Fitting a nanobody to the helices of a Pacificimonas protein

How do you cover a surface that is partly greasy and partly charged? The DUF3572 domain-containing protein from Pacificimonas presents a mostly helical site where leucines and a valine lie among arginines and acidic residues. A binder has to shield the hydrocarbon from water without stranding a charge or crowding a helix.

Target sequence: MLQSGSQDAQIVALRALTYILTEEKRAARFLSLTGYGVDDLRQAADSPQVQQAVFAFLAGYEPDLLGCAEELDMTPEELAAYAQPDRAEI

Starting nanobody sequence: QVQLQESGGGLVQAGGSLRLSCAASGSISSLLLYGWYRQAPGKQRELVAVIIEEHGGYADSVKGRFTISRDNAKNTVYLQMDSLRPEDTAVYYCNAISVGSGGGNYWGQGTQVTVSS

This is the structural model for those sequences.
């Protein structure tokens, strides 16, 4: 059964992280807000914590969300949904 | 300073395969991620694939057909392109990113891929 969630979110998060890091001011904001260093991202880029940080960063500033959605060929609504991952426990 | 050199482009028939290479040189130890972008005439450059360490991500249009990989010993990133279609025709660009003080966003000069029907 295909689950639109953890694996899709990991792939989308990597693409979104690429978007965040391709522009210097955007990258600096992300690193400052998260406190991540380069080695943290190398070791944990696929972690749930980094994935959530990426999506929260985009959801927190509409111009970044819109720009990322365009780059990823997604609607802003589709991309924003990843900031609220499936909450199966509730 | 990082220099990126693409190679492996060319003309191929639909259904065929190509392997693009991107050799990185210079201050490459600071690089965090690599990406492949493509740009067809009259269109904006689009992200096709990205890799950080062993984790790759792909645009929906190429999932299952393209594979990004790294060879750290050769400082080279590859894009294996299988089941090629005419709509894959574009100039393909290698991208590499370093972050932190003195970080940069580096691009190659591009390699043409043409898929004939």
């Amino acid at each position: 059964m295909l689950q639109s969630g953890s694996q899709d979110a990991q792939i989308v998060a990597l693409r979104a992280l690429t978007y965040i890091l391709t522009e210097e001011k955007r990258a600096a904001r992300f690193l400052s807000l998260t406190g991540y260093g380069v080695d943290d991202l190398r070791q944990a880029a696929d972690s749930p914590q980094v994935q959530q940080a990426v999506f929260a960063f985009l959801a927190g500033y509409e111009p970044d969300l819109l720009g990322c959605a365009e780059e990823l060929d997604m609607t802003p609504e589709e991309l924003a949904a990843y900031a609220q991952p499936d909450r199966a426990e509730i | 300073q990082v220099q990126l050199q693409e190679s492996g482009g060319g003309l191929v028939q639909a259904g065929g395969s190509l392997r693009l290479s991107c050799a990185a040189s210079g201050s490459i130890s600071s690089l965090l991620l690599y990406g492949w972008y493509r740009q067809a005439p009259g269109k904006q450059r689009e992200l096709v694939a990205v890799i950080i360490e062993e984790h790759g991500g792909y645009a929906d249009s190429v999932k299952g057909r393209f594979t990004i990989s790294r060879d750290n010993a050769k400082n080279t990133v590859y894009l294996q392109m299988d089941s090629l279609r005419p709509e894959d025709t574009a100039v393909y660009y290698c991208n590499a990113i370093s972050v932190g003080s003195g970080g940069g966003n580096y691009w190659g000069q591009g390699t043409q891929v043409t898929v004939s029907s």

Residues are numbered sequentially along each chain, with no antibody scheme. Every structure and outcome here is computed, so each verdict reflects a model's view of the interface and no laboratory measurement.

The 117-residue nanobody meets the target with its three loops, CDR1, CDR2 and CDR3, and part of its framework. Each variant is built on and compared with the working design, the best so far, which at first is the starting sequence. Mutations always refer to the nanobody.

Problem: What happens with L32R in CDR1 and Y58M in CDR2?

Solution: Computed binding goes down sharply. The original L32 rests against the target's L41 and R42, and Y58 has a backbone hydrogen bond with the target's R15. The model cannot place the variant with confidence. An arginine beside R42 may be repelled, but the two mutations cannot be judged separately.

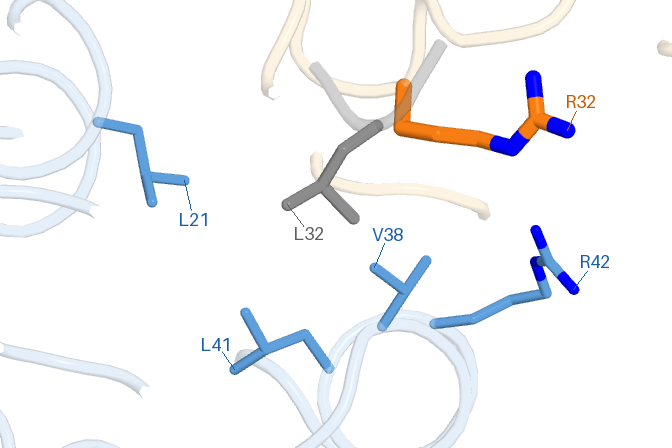
L32R near target residues L21, V38, L41 and R42, with the old side chain in gray, the new one in orange and the target's residues in blue. Throughout, dashed lines are the polar contacts of just the one model drawn; the text goes by what most predictions agree on, which may be fewer bonds.

Problem: How does G57K in CDR2 fare?

Solution: The variant is predicted to bind worse. G57 only grazes the target's I11 and L14, and with lysine there is no reliable pose. A long, charged side chain may be awkward beside these hydrophobic residues, or the loop may need glycine's flexibility.

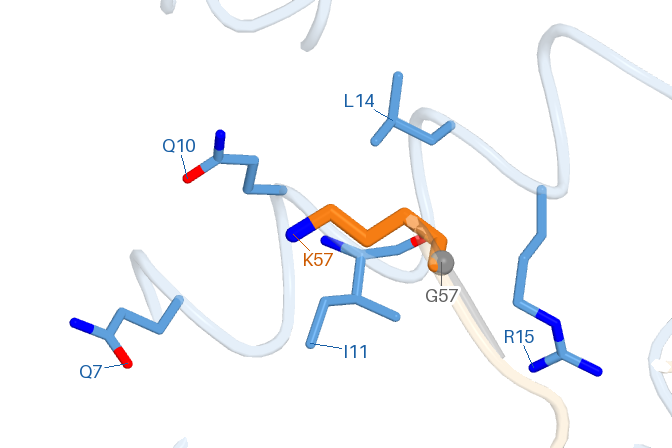
G57K laid onto the earlier design's pose, with target residues Q10, I11, L14 and R15.

Problem: What does L33Y do in CDR1?

Solution: It makes the nanobody much less likely to bind, by the model. L33 sits against the target's T18, while the tyrosine variant finds no convincing placement. The rigid ring may be too large for the space against that helix.

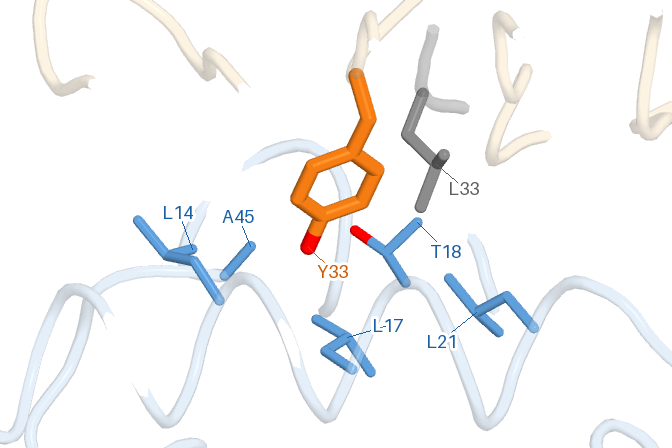
L33Y with target residues L14, T18 and L21.

Problem: What comes of pairing S29W in CDR1 with G57R in CDR2?

Solution: The pair underperforms badly in silico. S29 has a backbone hydrogen bond with the target's R42, and G57 lies at the edge of I11 and L14. The variant's pose is uncertain. Both mutations replace a tiny residue with a large one, so crowding is plausible at either site.

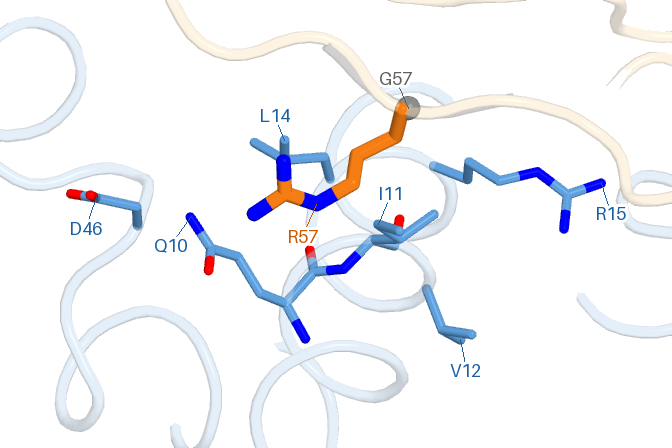
G57R laid onto the earlier design's pose, with target residues I11, L14 and R15.

Problem: And G57L on its own?

Solution: Predicted binding falls steeply. Leucine is a chemical match for the target's I11 and L14, which the glycine brushes, yet no dependable complex emerges. Since uncharged leucine fares poorly as well as lysine, the likelier constraint is space or backbone shape.

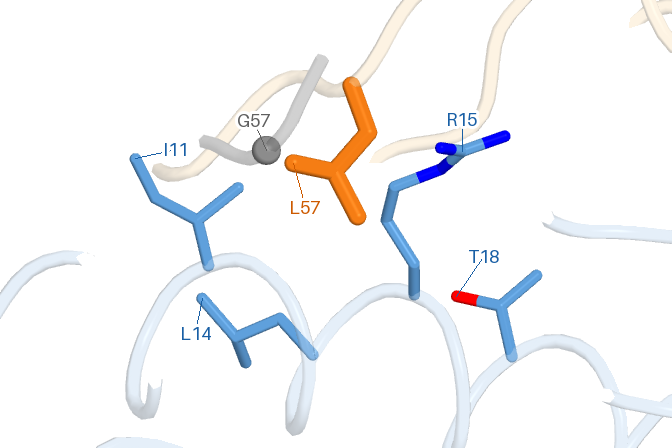
G57L with target residues I11, L14, R15 and T18.

Problem: How does CDR1 respond to S29A with L32M?

Solution: The model rates this variant far less likely to bind. It leaves no trustworthy pose in place of the one where S29 bonds to the target's R42 and L32 covers L41 and R42. Alanine keeps the backbone groups and methionine stays hydrophobic, so the contacts do not explain so large a drop.

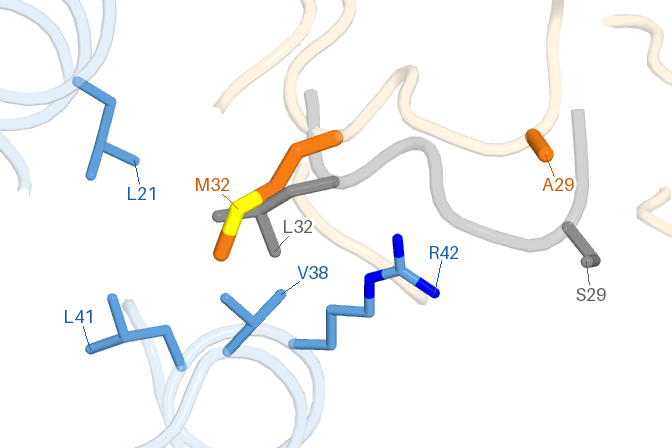
L32M and S29A with target residues V38, L41 and R42.

Problem: What is the effect of V99W in CDR3?

Solution: Computed binding drops a long way. V99 nestles among the target's L21, L31 and V38, and the model cannot settle on a pose with tryptophan. The patch is hydrophobic, but a broad double ring probably exceeds the room available.

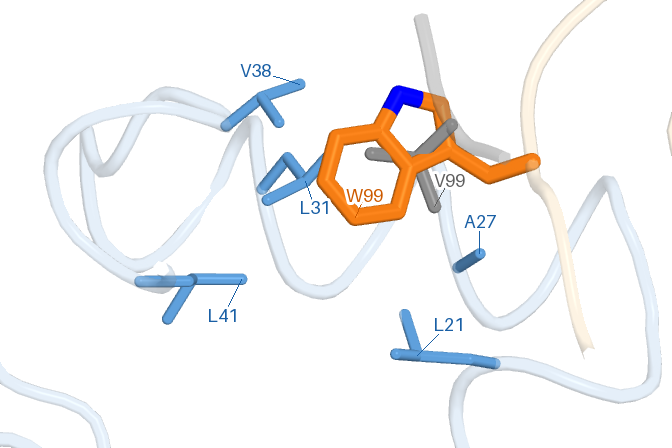
V99W with target residues L21, L31, V38 and L41.

Problem: What about I52Y and G57F, both in CDR2?

Solution: Together they are predicted to bind much worse. I52 lies against the target's L14 and A45, with G57 also close to L14. The variant has no credible placement. Adding two rings near the same helix could overfill the space, though neither can be singled out.

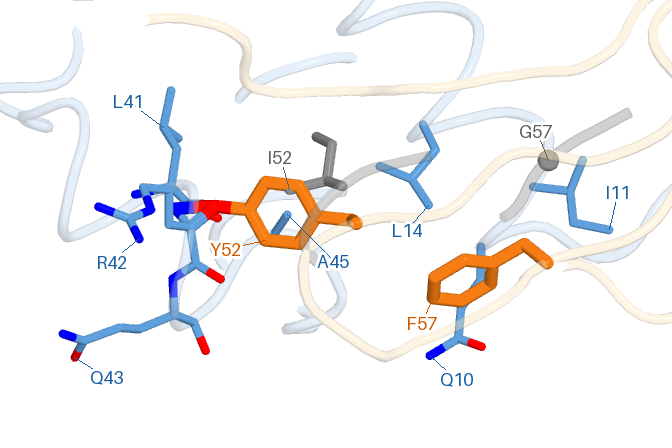
I52Y and G57F with target residues I11, L14, R42 and A45.

Problem: Where does N105D in CDR3 lead?

Solution: It underperforms in silico. N105 makes a hydrogen bond to the backbone of the target's T22, and the aspartate variant has no firm pose. Aspartate has nearly the same shape, but it cannot donate a side-chain hydrogen bond and it brings negative charge toward the target's E23 and E24. Either could matter.

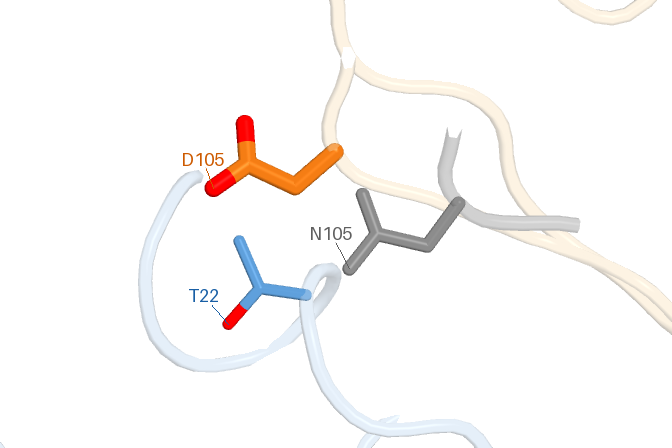
N105D with target residue T22.

Problem: How do I52V in CDR2 and V99F in CDR3 fare together?

Solution: Computed binding goes down, and the pose becomes unreliable. Valine shortens the side chain that meets the target's L14 and A45, while phenylalanine enlarges the one facing L21, L31 and V38. The result fits the idea that rings are awkward at 99, but I52V could equally be responsible.

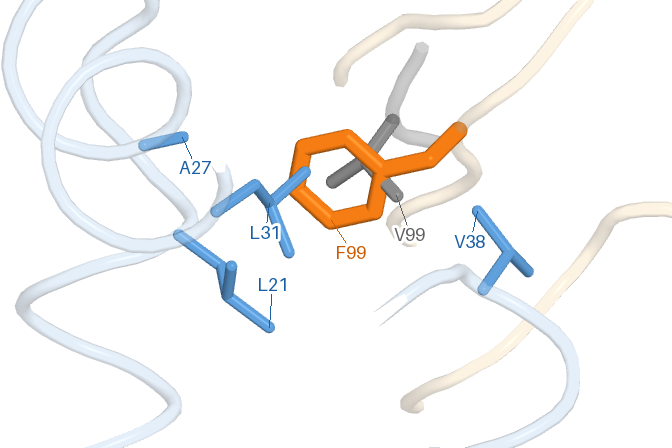
V99F with target residues L21, A27, L31 and V38.

Problem: What follows from L33A in CDR1 plus Y58L in CDR2?

Solution: Predicted binding is essentially unchanged, and the variant is not kept. A33 gives up the leucine's steady contact with the target's T18. L58 only skims I11 and R15, without the earlier backbone hydrogen bond to R15. Those contacts seem dispensable, unless the mutations offset each other.

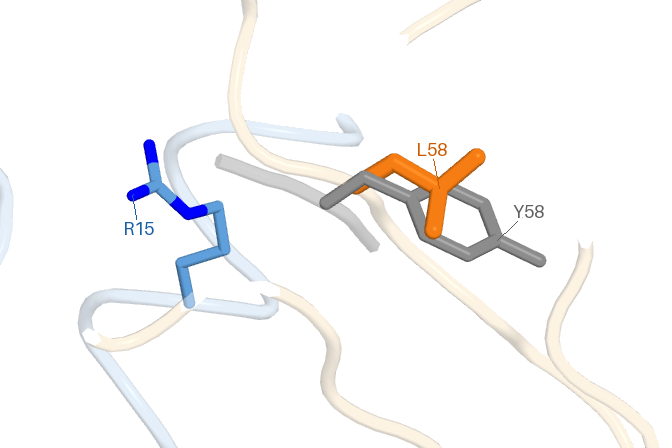
Y58L with target residue R15.

Problem: What does G100F do in CDR3?

Solution: The nanobody becomes less likely to bind, by the model. G100 hardly reaches the target's L31, whereas F100 presses against V38. Meanwhile the nanobody's framework residue L47 loses contact with the target's T18. The ring may gain its local contact by shifting the rest of the binder.

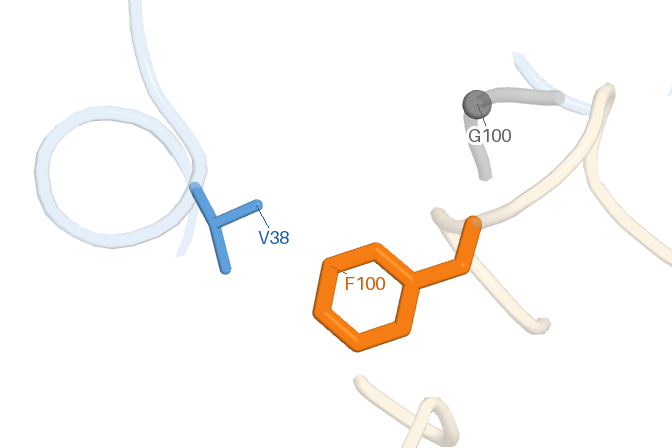
G100F with target residue V38, the old binder laid onto the new pose.

Problem: How does E53L in CDR2 turn out?

Solution: The variant is predicted to bind far worse. E53 lies along the target's R42, and with leucine the model loses confidence in the pose. Leucine could offer similar hydrocarbon contact but no negative charge, which suggests that attraction to the arginine matters.

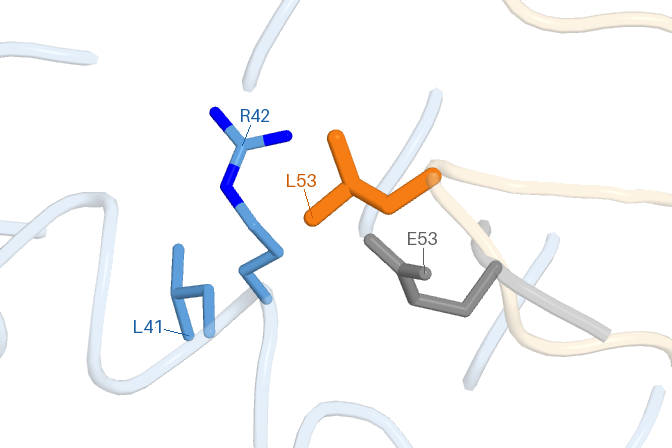
E53L with target residues L41 and R42.

Problem: What is the effect of V99L in CDR3?

Solution: Computed binding goes up, and this becomes the working design. Valine touches the target's L21, L31 and V38, and leucine keeps L31 and V38. Elsewhere, framework Q44 now touches and hydrogen bonds to the target's E70, L47 gains a backbone hydrogen bond with R15, and S29 loses its bond to R42. A modestly longer aliphatic side chain seems to reseat the nanobody in a way the rings do not, so the gain may be spread across the interface.

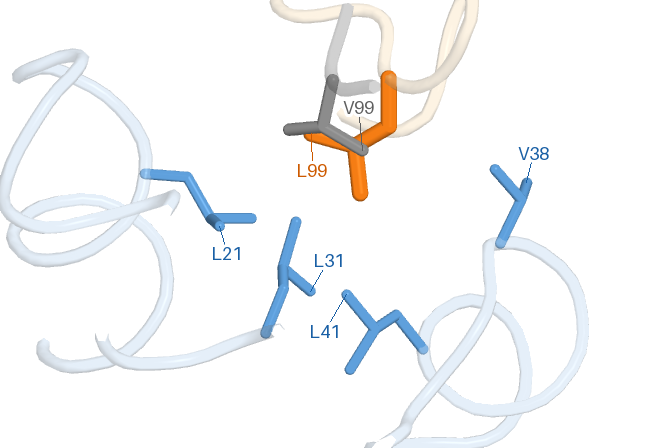
V99L with target residues L21, L31, V38 and L41.

Problem: What happens with G103V in CDR3?

Solution: It outperforms the working design in silico and is carried forward alongside V99L. G103 has no lasting contact with the target, but valine reaches A27. The nanobody's L32 also picks up the target's V38, and L99 picks up G37. Unlike 57 and 100, this glycine position apparently has useful room for a side chain.

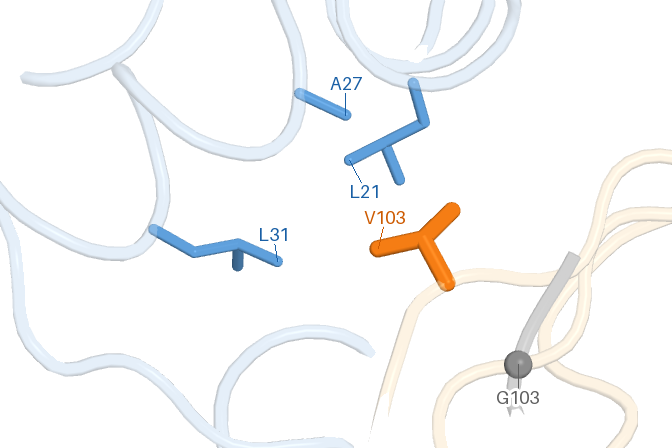
G103V with target residues L21, A27 and L31, the old binder laid onto the new pose.

Problem: What comes of I52L in CDR2 together with V103Y in CDR3?

Solution: The pair is predicted to bind better, and both mutations join the working design. I52, which by now leans on the target's R42, gives way to a leucine against L14 and A44. Where valine meets only A27, Y103 lies across L21, E24 and A27 and hydrogen bonds to the backbone of L21 and E23. Tyrosine suits such a spot, combining a flat packing surface with a polar tip.

The nanobody's L99 also regains the target's L21 while leaving G37. The hydrogen bonds from the nanobody's Y37 to E71 and from the L47 backbone to R15 disappear. The tyrosine contacts are a plausible source of the gain, but I52L may contribute too.

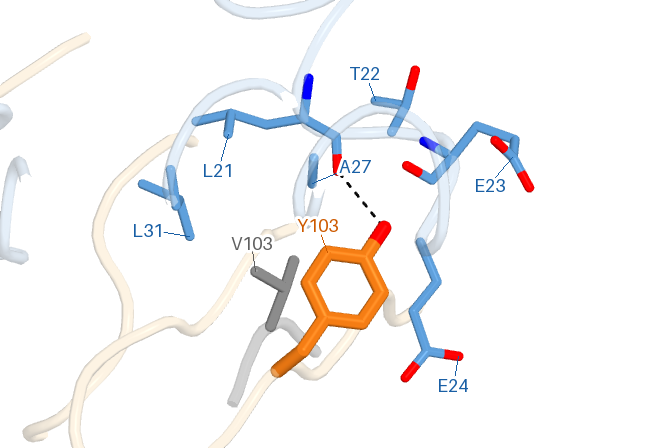
V103Y with target residues L21, E23, E24 and A27.

Problem: How does Y103Q in CDR3 fare?

Solution: Computed binding goes down sharply, so the tyrosine stays. Glutamine holds no steady contact with the target, giving up both the packing and the backbone hydrogen bonds. New contacts from the nanobody's I97 to T18 and N105 to T22 do not compensate. Since valine also helps here, hydrophobic surface seems to count, and the ring may hold the hydroxyl in place as a flexible amide cannot.

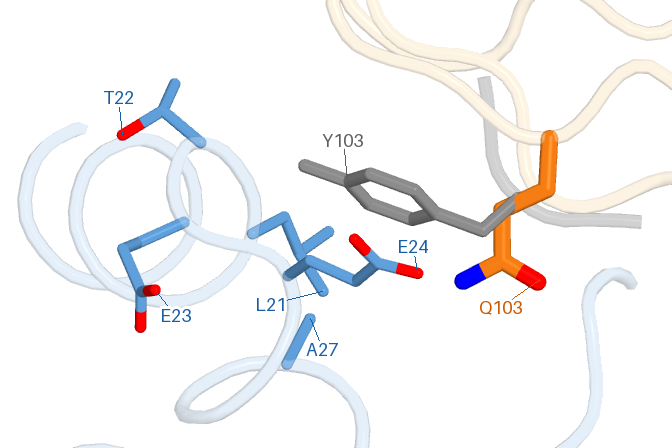
Y103Q with target residues L21, E23, E24 and A27.

The best design overall carries I52L, V99L and G103Y. It is predicted to bind far better than the starting nanobody, and the model is confident in its interface.

Final nanobody sequence: QVQLQESGGGLVQAGGSLRLSCAASGSISSLLLYGWYRQAPGKQRELVAVILEEHGGYADSVKGRFTISRDNAKNTVYLQMDSLRPEDTAVYYCNAISLGSGYGNYWGQGTQVTVSS

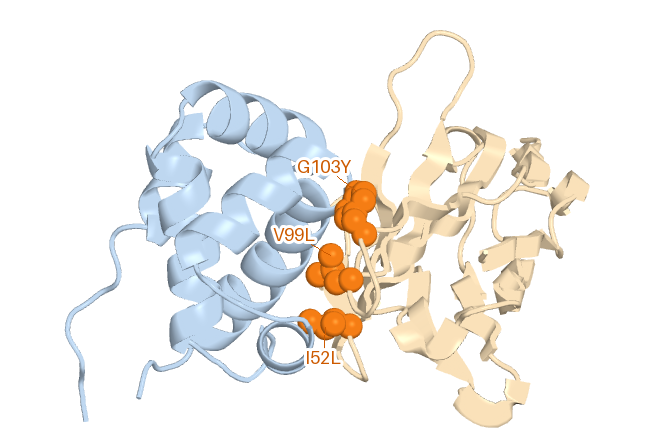
The final complex, with the target in pale blue, the binder in pale orange and the side chains that differ from the start as orange spheres.

For this target, the predictions favor a core of medium-sized aliphatic side chains. The nanobody's L32 covers the target's V38, L41 and R42, L99 meets L21 and V38, and I97 meets L21 and T22. L47, V50 and L52 line the helix that runs through L14, R15 and T18. Position 103 is where a ring is favored, with tyrosine both packing and bonding to the target's backbone.

Around that core, the model prefers matched polar partners: an acidic E53 in a salt bridge with the target's R42, and a neutral amide at N105 for the backbone of T22. Q44 adds a hydrogen bond to the target's E70. The nanobody's E54 sits near the like-charged D46 of the target, a possible weakness that remains untested.

The predictions argue for keeping glycine at 57 and against large rings at 33, 99 and 100. They also disfavor leucine in place of the acid at 53, aspartate at 105 and glutamine at 103. Added bulk appears to pay only where the target leaves room for it.